The target is a Cys-tRNA(Pro)/Cys-tRNA(Cys) deacylase from Clostridiaceae, an enzyme that removes cysteine wrongly loaded onto tRNA. The site studied here is a chemical patchwork. Greasy side chains such as Leu122 and Phe124 sit beside polar His120 and Ser123, acidic residues lie around them, and a nearby strand offers its backbone. A binder has to bury grease, satisfy polar groups and respect charge, all within a small area.

Target sequence: MKKVKTNAMRLLEDQNIPYELLSFSLKADAITPEYIAEEIGKEVERIFKTIVTVGTSGNHYVFCLQIIEELDLKKAAKAAGEKSISLIDQRDLLKVAGYEKGGCSPVGMKKLYRTFYDAHALSFDRIIVSAGKRGYQIEVPVEGLLKATEGQTSDLLMETKSIFR

The binder is a nanobody, which reaches its target mainly through three loops, CDR1, CDR2 and CDR3. Residues are numbered sequentially along each chain.

Starting binder, the first baseline: QVQLVEYGGGSVQAGGYLRLSCVASGSTSSIFVVGWYRQAPGKERELVASIASNGFTSYADSVKGRFTISRDNAKNTVYLQMNSLKPEDTAVYYCAAAEAGARYFDYWGQGTQVTVSS

Predicted structure:
Amino acid sequence: MKKVKTNAMRLLEDQNIPYELLSFSLKADAITPEYIAEEIGKEVERIFKTIVTVGTSGNHYVFCLQIIEELDLKKAAKAAGEKSISLIDQRDLLKVAGYEKGGCSPVGMKKLYRTFYDAHALSFDRIIVSAGKRGYQIEVPVEGLLKATEGQTSDLLMETKSIFR
Amino acid sequence: QVQLVEYGGGSVQAGGYLRLSCVASGSTSSIFVVGWYRQAPGKERELVASIASNGFTSYADSVKGRFTISRDNAKNTVYLQMNSLKPEDTAVYYCAAAEAGARYFDYWGQGTQVTVSS
Repeated sequence: MKKVKTNAMRLLEDQNIPYELLSFSLKADAITPEYIAEEIGKEVERIFKTIVTVGTSGNHYVFCLQIIEELDLKKAAKAAGEKSISLIDQRDLLKVAGYEKGGCSPVGMKKLYRTFYDAHALSFDRIIVSAGKRGYQIEVPVEGLLKATEGQTSDLLMETKSIFR
Repeated sequence: QVQLVEYGGGSVQAGGYLRLSCVASGSTSSIFVVGWYRQAPGKERELVASIASNGFTSYADSVKGRFTISRDNAKNTVYLQMNSLKPEDTAVYYCAAAEAGARYFDYWGQGTQVTVSS
């Protein structure tokens, strides 16, 4: 069996950004965030999902946030400078991002889209995102992900509080 | 603009304890995450502990179970309680803060020295 090597992994290696490849079985009855965390032996709070969106301009934007949280589309639109933002049609994911459903990495997409990480990513030295293939994850230094995707942090979650309020 | 000032550093014997304080002033209403970093001579700066606006805390493996991060919103202060200190914890400790929408941590304190003698 050949080793798994995705566009995301190749891009990180080309930039000398370290990562750890993690895997989980797709044979479970339900693939929940908790199941994934248990299988890869990591805190569920470190696992981030990648959401590809389109703005009213027709431009695409990528948002990364903890898998246990929900994206606030109004905040996403504000971060992107769009009037409104919606999720892309799942049928367009492969064409737009170059990844299949359940395997969408923020790294190594077909095009370098503006990429936003929820600010809670800064709580961790390393976070976990899709490796670009179903059943595979990569744990990557947050600074490395920001570099690899030319990304920025933003307030993206439906519930937001200042740490001091 | 946000200003951060660290307090509580000092010298202790191995097995001892210290509590660091990070006092924030200025436009603190936008601060989303506060982290404690440390840097020993000749080493890279490392994230030690963090606390986020939703109350989630995270710790480096090297300090897990020994250090506790907490906050006092009334005082705009984040604490790092450091128990069971070891000589390898010797470093300058920095408080850092990020606003929502920040590219990375934009605000840093001046640092406070922690020295742990064997």

Every structure and every binding outcome below was computed; nothing was measured at the bench.

The first mutant carried Phe32→Asn + Ser53→Ala, in CDR1 and CDR2. With both in place, this binder's predicted affinity slipped. In the baseline, Phe32 packed against the target's Ala119, His120, Asp155 and Thr160, while Ser53 hydrogen-bonded to His120 and to the backbone of Lys161. Neither new side chain settled into a dependable position. A likely reason is lost chemistry: Asn is smaller and more polar than Phe, and Ala's side chain cannot hydrogen-bond. The baseline stood.

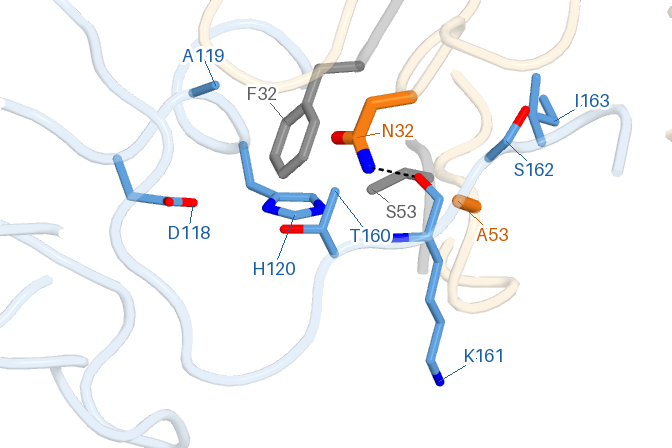
Phe32→Asn and Ser53→Ala near target residues Ala119, His120, Thr160 and Lys161, with the old side chains in gray, the new ones in orange and the target in blue. Here and below, any dashes link polar atoms that lie close in one sampled model; the text counts only contacts that most of the models share.

Next came Ser50→Gln + Gly101→Asn, in CDR2 and CDR3. Given this pair, binding to the target was predicted to drop. Ser50 had hydrogen-bonded through its side chain to the backbone of Ser123, and Gly101 had only grazed target residues 152 to 155. The model could not place either replacement reliably. Both are bulkier, so crowding is a plausible cause, though the pair cannot be separated. The baseline was kept.

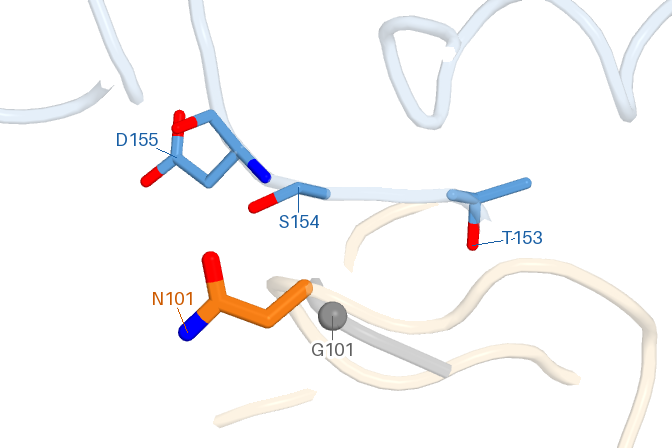
Gly101→Asn, laid onto the pose of the earlier design, near target residues Thr153, Ser154 and Asp155.

The third mutant combined Ser50→Thr + Ser58→Thr, both in CDR2. When the pair was modeled, the complex with the target was essentially unaffected. Thr50 kept the hydrogen bond to the Ser123 backbone, and Thr58 added another while still packing on Phe124. Thr retains the hydroxyl group of Ser, which probably explains why the contacts survived; the extra bond brought no predicted gain. Neither substitution was carried forward.

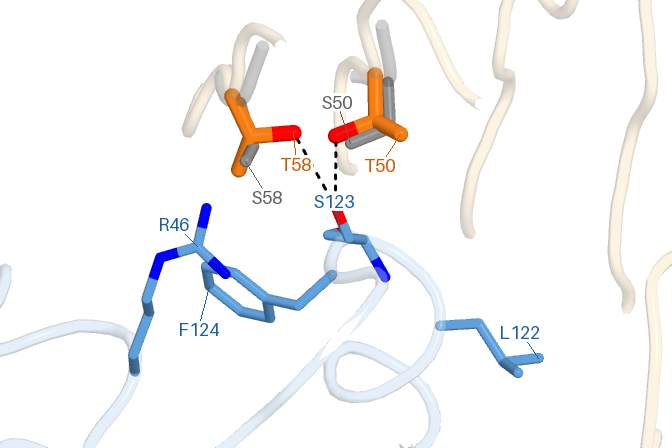
Ser50→Thr and Ser58→Thr near target residues Leu122, Ser123 and Phe124.

Then CDR3 received Ala102→Ser + Arg103→Glu. As far as predicted binding goes, the pair was detrimental. Ala102 had been pairing backbone to backbone with Thr153, and Arg103 had lightly touched Leu146, Gly151 and Thr153. Neither new residue held a trustworthy position. Arg103→Glu reverses a charge close to the acidic Glu143, which may have contributed. The baseline did not change.

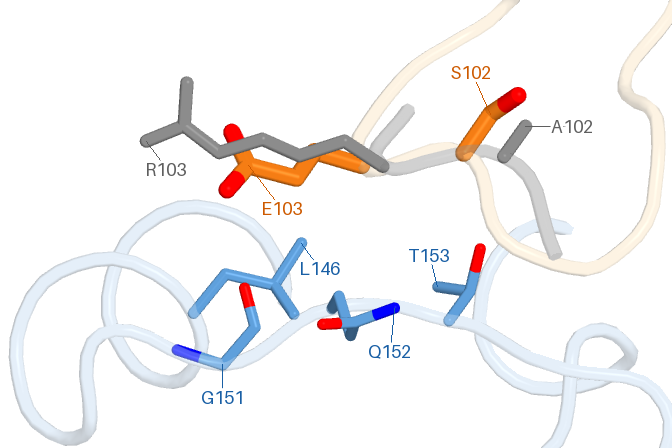
Ala102→Ser and Arg103→Glu near target residues Leu146, Gly151, Gln152 and Thr153.

Another CDR3 mutant carried Ala100→Leu + Gly101→Phe. With these substitutions, the complex was expected to be less stable. Ala100 had packed on Asp155, and Gly101 had skimmed the strand beside it. The larger residues found no convincing placement. Two bulky, greasy side chains probably suit this polar stretch poorly, but the test does not say which one mattered more. Neither was kept.

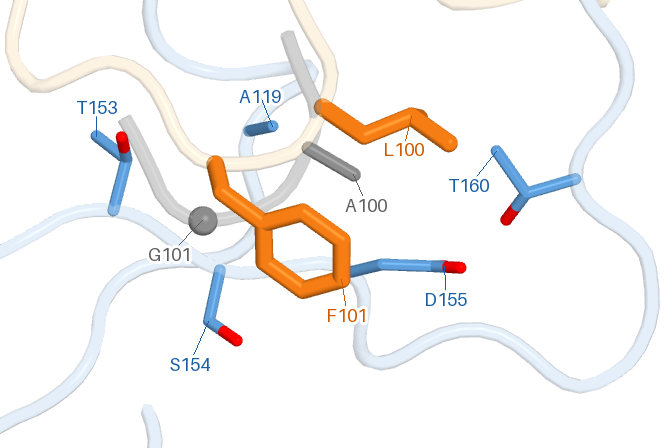
Ala100→Leu and Gly101→Phe near target residues Ala119, Thr153, Ser154 and Asp155.

Ser58→Ala, in CDR2, was tried alone. With Ala at this position, the binder's predicted affinity climbed. Both Ser58 and Ala58 packed on Phe124, so the listed contact did not change. One inference is that Ala is less costly to bury against an aromatic ring, since it has no hydroxyl to strip of water. Ser58→Ala joined the baseline.

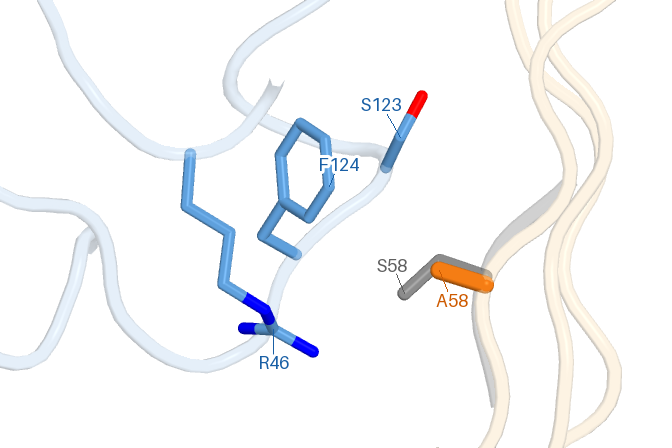
Ser58→Ala near target residues Arg46, Ser123 and Phe124.

Thr28→Pro, in CDR1, followed. Given this substitution, predicted binding to the target stayed level. Pro28 kept both the backbone hydrogen bond to Ser162 and the packing on Phe164. Nearby, Ser29 gained a backbone bond to Ser162, while Arg71 lost its bond to the Ile163 backbone. These small gains and losses may simply have offset one another. Thr28 stayed.

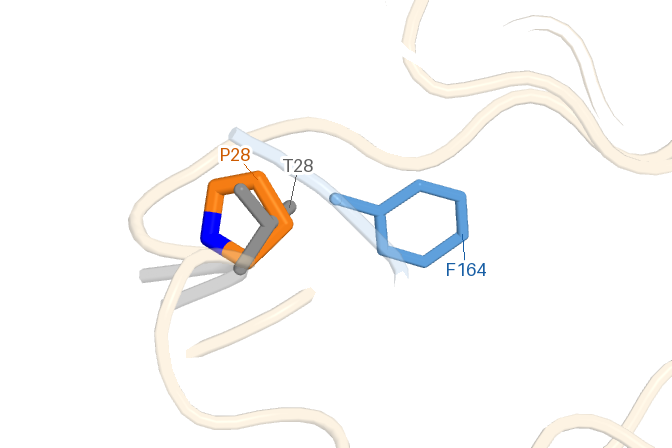
Thr28→Pro beside target residue Phe164.

The next mutant paired Val33→Ser + Ser53→Glu, in CDR1 and CDR2. When both were modeled, the complex was strongly destabilized. Val33 had packed on His120 and Ser123, and Ser53 had hydrogen-bonded to His120 and the Lys161 backbone. Neither replacement gave a reliable pose. Ser33 offers less greasy surface and Glu53 is larger and charged, so either could have hurt. The baseline remained.

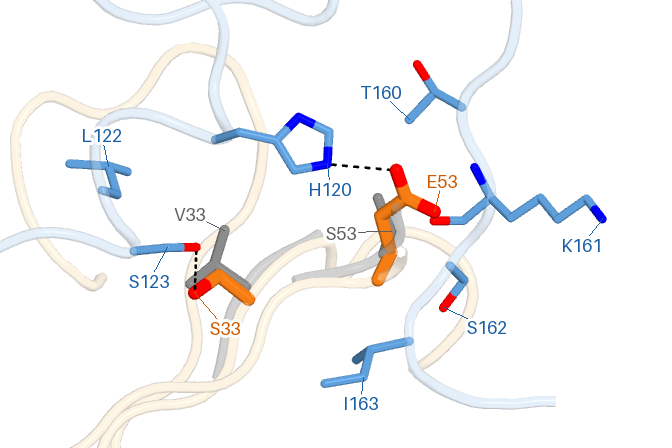
Val33→Ser and Ser53→Glu near target residues His120, Leu122, Ser123 and Lys161.

Tyr104→Thr tested CDR3 by itself. As far as predicted binding goes, it was neutral. Tyr104 had only brushed Leu122, and Thr104 did the same. With so little contact to begin with, there was probably little to lose. The baseline kept Tyr104.

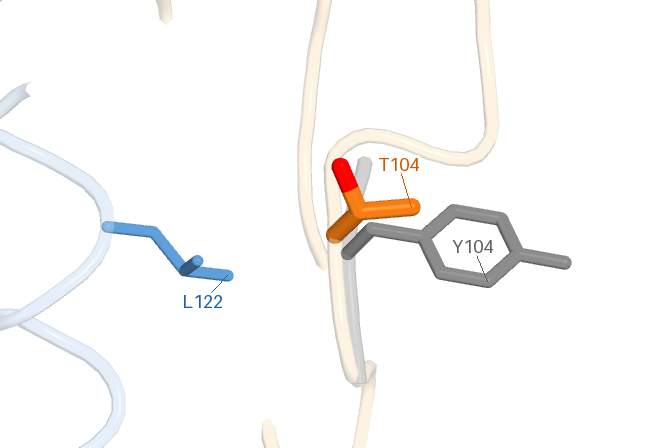
Tyr104→Thr beside target residue Leu122.

Position 28 came up again with Thr28→Gln. With Gln there, the complex was expected to be about as stable as before. The residue's own backbone bond to Ser162 disappeared, but Ser29 formed one to the same target residue, and packing on Phe164 persisted. That replacement may be why the change cost nothing noticeable. It was not adopted.

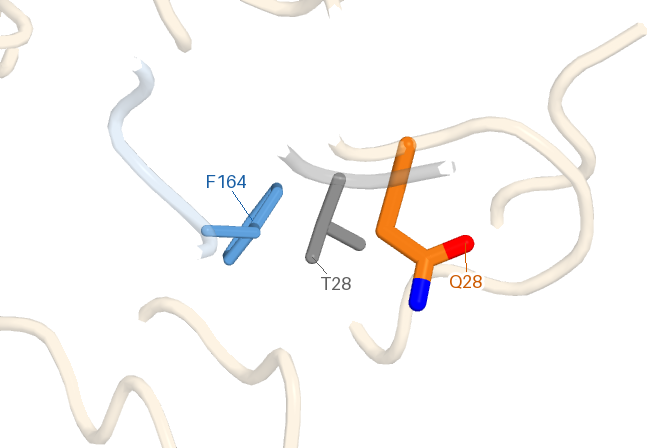
Thr28→Gln beside target residue Phe164.

Ser50→Arg + Tyr104→Trp joined a CDR2 change to a CDR3 one. With both present, the predicted affinity slipped badly. Ser50 had packed on Ser123 and bonded to its backbone; Tyr104 had just touched Leu122. The model was unsure of both new side chains. Arg is far larger than Ser, so it may not fit where the small residue sat, but Trp104 could share the blame. The baseline was unchanged.

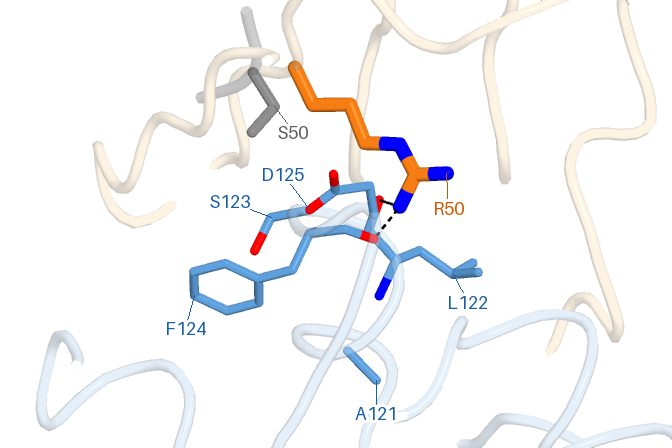
Ser50→Arg near target residues Leu122, Ser123, Phe124 and Asp125.

Ser53→Thr + Ala102→Asp again linked CDR2 and CDR3. Given the pair, binding was predicted to drop. Ser53 had been bonded to His120 and the Lys161 backbone, and Ala102 to Thr153 through its backbone. Neither replacement took up a clear position. Asp102 brings negative charge to a region that already holds Glu143 and Asp155, a possible source of repulsion. Both were set aside.

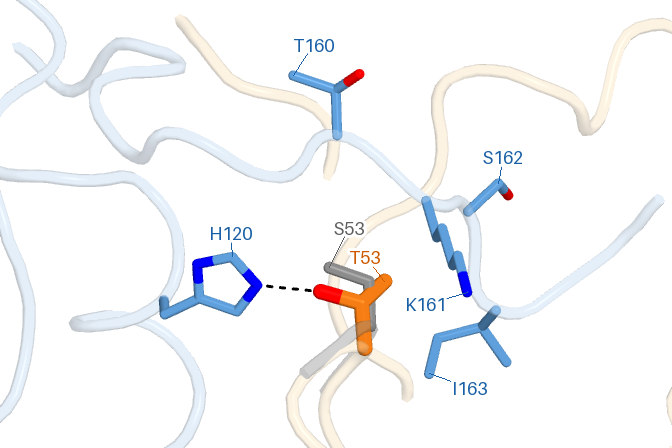
Ser53→Thr near target residues His120, Lys161 and Ser162.

Ile31→Asp + Ile51→Val altered CDR1 and CDR2. When the two were modeled, the complex was destabilized. Ile31 had packed on Ile163 and Phe164 and made backbone bonds to Ser162 and Ile163; Ile51 had packed on Ile163. Neither new residue was placed with confidence. A charged Asp is a poor match for greasy neighbors, the likelier problem of the two, though it was not tested alone. The baseline held.

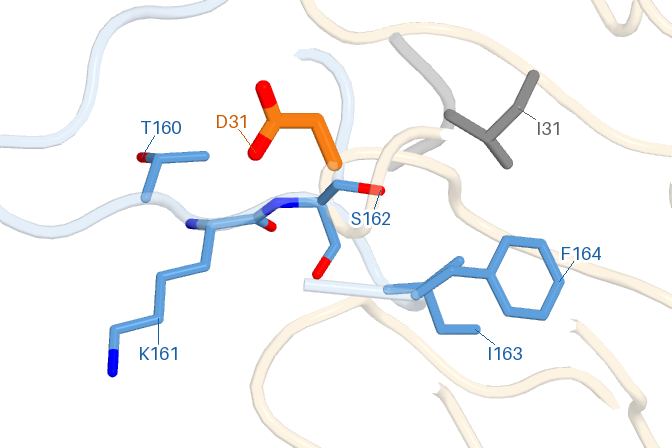
Ile31→Asp, laid onto the pose of the earlier design, near target residues Ser162, Ile163 and Phe164.

Tyr104→Asn returned to the CDR3 position already tried as Thr. As far as predicted binding goes, it too was neutral. Asn104 made the same glancing contact with Leu122 as Tyr104, which fits a position carrying little of the load. Tyr104 stayed.

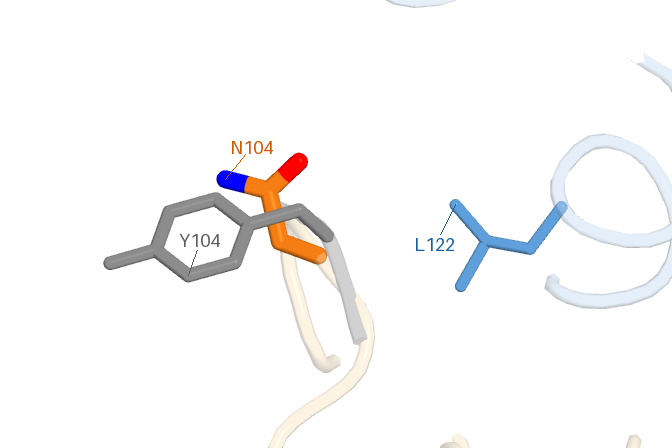
Tyr104→Asn beside target residue Leu122.

Val33→Ile + Asn54→Asp changed CDR1 and CDR2 together. With both, the complex was expected to be more stable. Ile33 packed on Leu122, where Val33 had packed on His120 and Ser123. Asp54 hydrogen-bonded to His120, which Asn54 had only packed against, and Phe56 gained contacts with His120 and Ser123. Ile's larger greasy surface plausibly suits Leu122, but the gain belongs to the pair. Both entered the baseline.

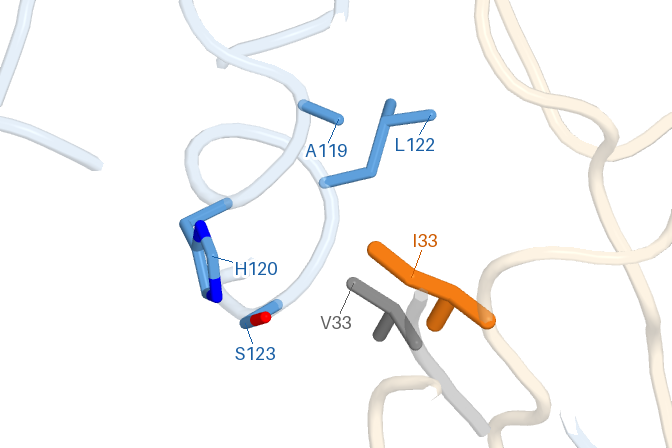
Val33→Ile near target residues Ala119, His120, Leu122 and Ser123.

Phe105→Tyr, in CDR3, was a single substitution. With Tyr here, the binder's predicted affinity climbed. Phe105 had packed on Leu122; Tyr105 kept that packing and added a side-chain hydrogen bond to the Leu122 backbone. Tyr keeps the aromatic ring and adds a hydroxyl, which probably accounts for the gain. It was carried forward.

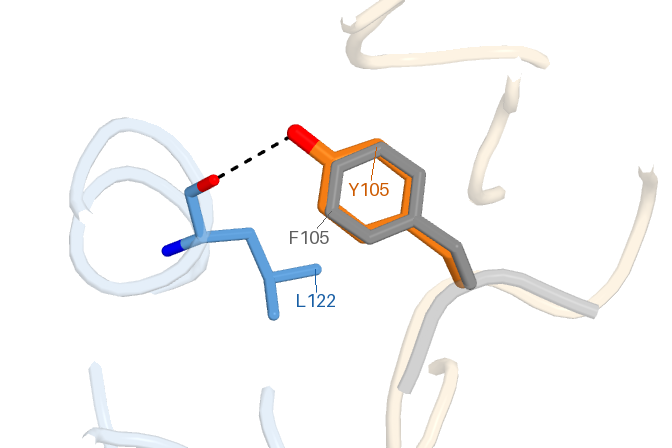
Phe105→Tyr beside target residue Leu122.

Ser53→Thr + Gly101→Thr revisited CDR2 and CDR3. Given this pair, binding was predicted to rise. The contacts do not explain why: Thr53 lost Ser53's bond to the Lys161 backbone and held no steady contact, Thr101 only skimmed Gln152, Thr153 and Ser154, and some CDR1 contacts vanished. Both substitutions were kept.

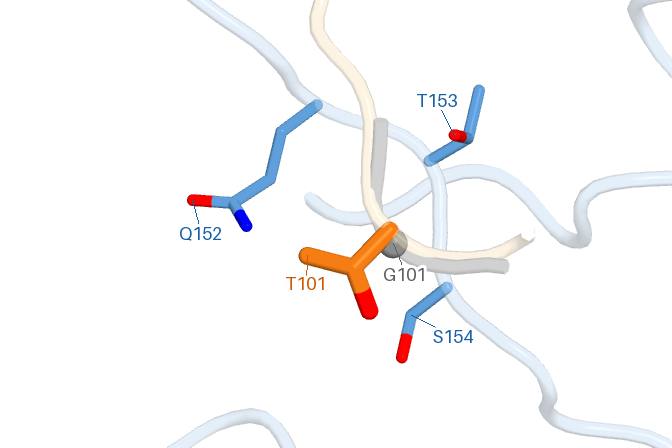
Gly101→Thr near target residues Gln152, Thr153 and Ser154.

That last mutant was the best overall, predicted to bind far better than the starting binder. It carries Val33→Ile, Ser53→Thr, Asn54→Asp, Ser58→Ala, Gly101→Thr and Phe105→Tyr.

Final binder: QVQLVEYGGGSVQAGGYLRLSCVASGSTSSIFIVGWYRQAPGKERELVASIATDGFTAYADSVKGRFTISRDNAKNTVYLQMNSLKPEDTAVYYCAAAEATARYYDYWGQGTQVTVSS

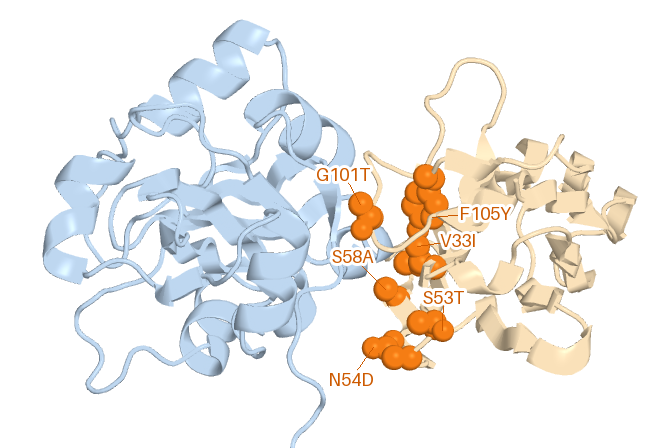
The whole final complex, with the target in pale blue, the binder in pale orange and the side chains that differ from the start as orange spheres.

What does this target want from a binder? The predictions favor a greasy center with polar anchors around it. Around Leu122, they favor Tyr at 105, which combines an aromatic ring with a hydrogen bond, and probably Ile at 33, although Ile was tested only alongside Asp54. Phe56 and a small Ala58 suit Phe124. Position 50 favors a small hydroxyl residue: Ser and Thr both kept the bond to Ser123, while mutants with Gln or Arg fared worse in company. Asp54 appears to serve His120.

In CDR3, backbone pairing from Ala100 and Ala102 to target residues 153 and 154 looks worth protecting, and Arg103 bonds to the Gly151 backbone in the final model. Acidic residues at 102 or 103 appeared only in weaker pairs, so they are best avoided with some doubt. Positions 28 and 104 tolerated the single changes tried. Position 53 is unsettled: Thr appeared in both a weaker and a stronger pair, so its partners, or the baseline around it, must matter. Position 101 accepted Thr in a favorable pair, but Asn and Phe came only in unfavorable ones. The predictions advise against placing bulk or charge where a small or greasy residue already fits.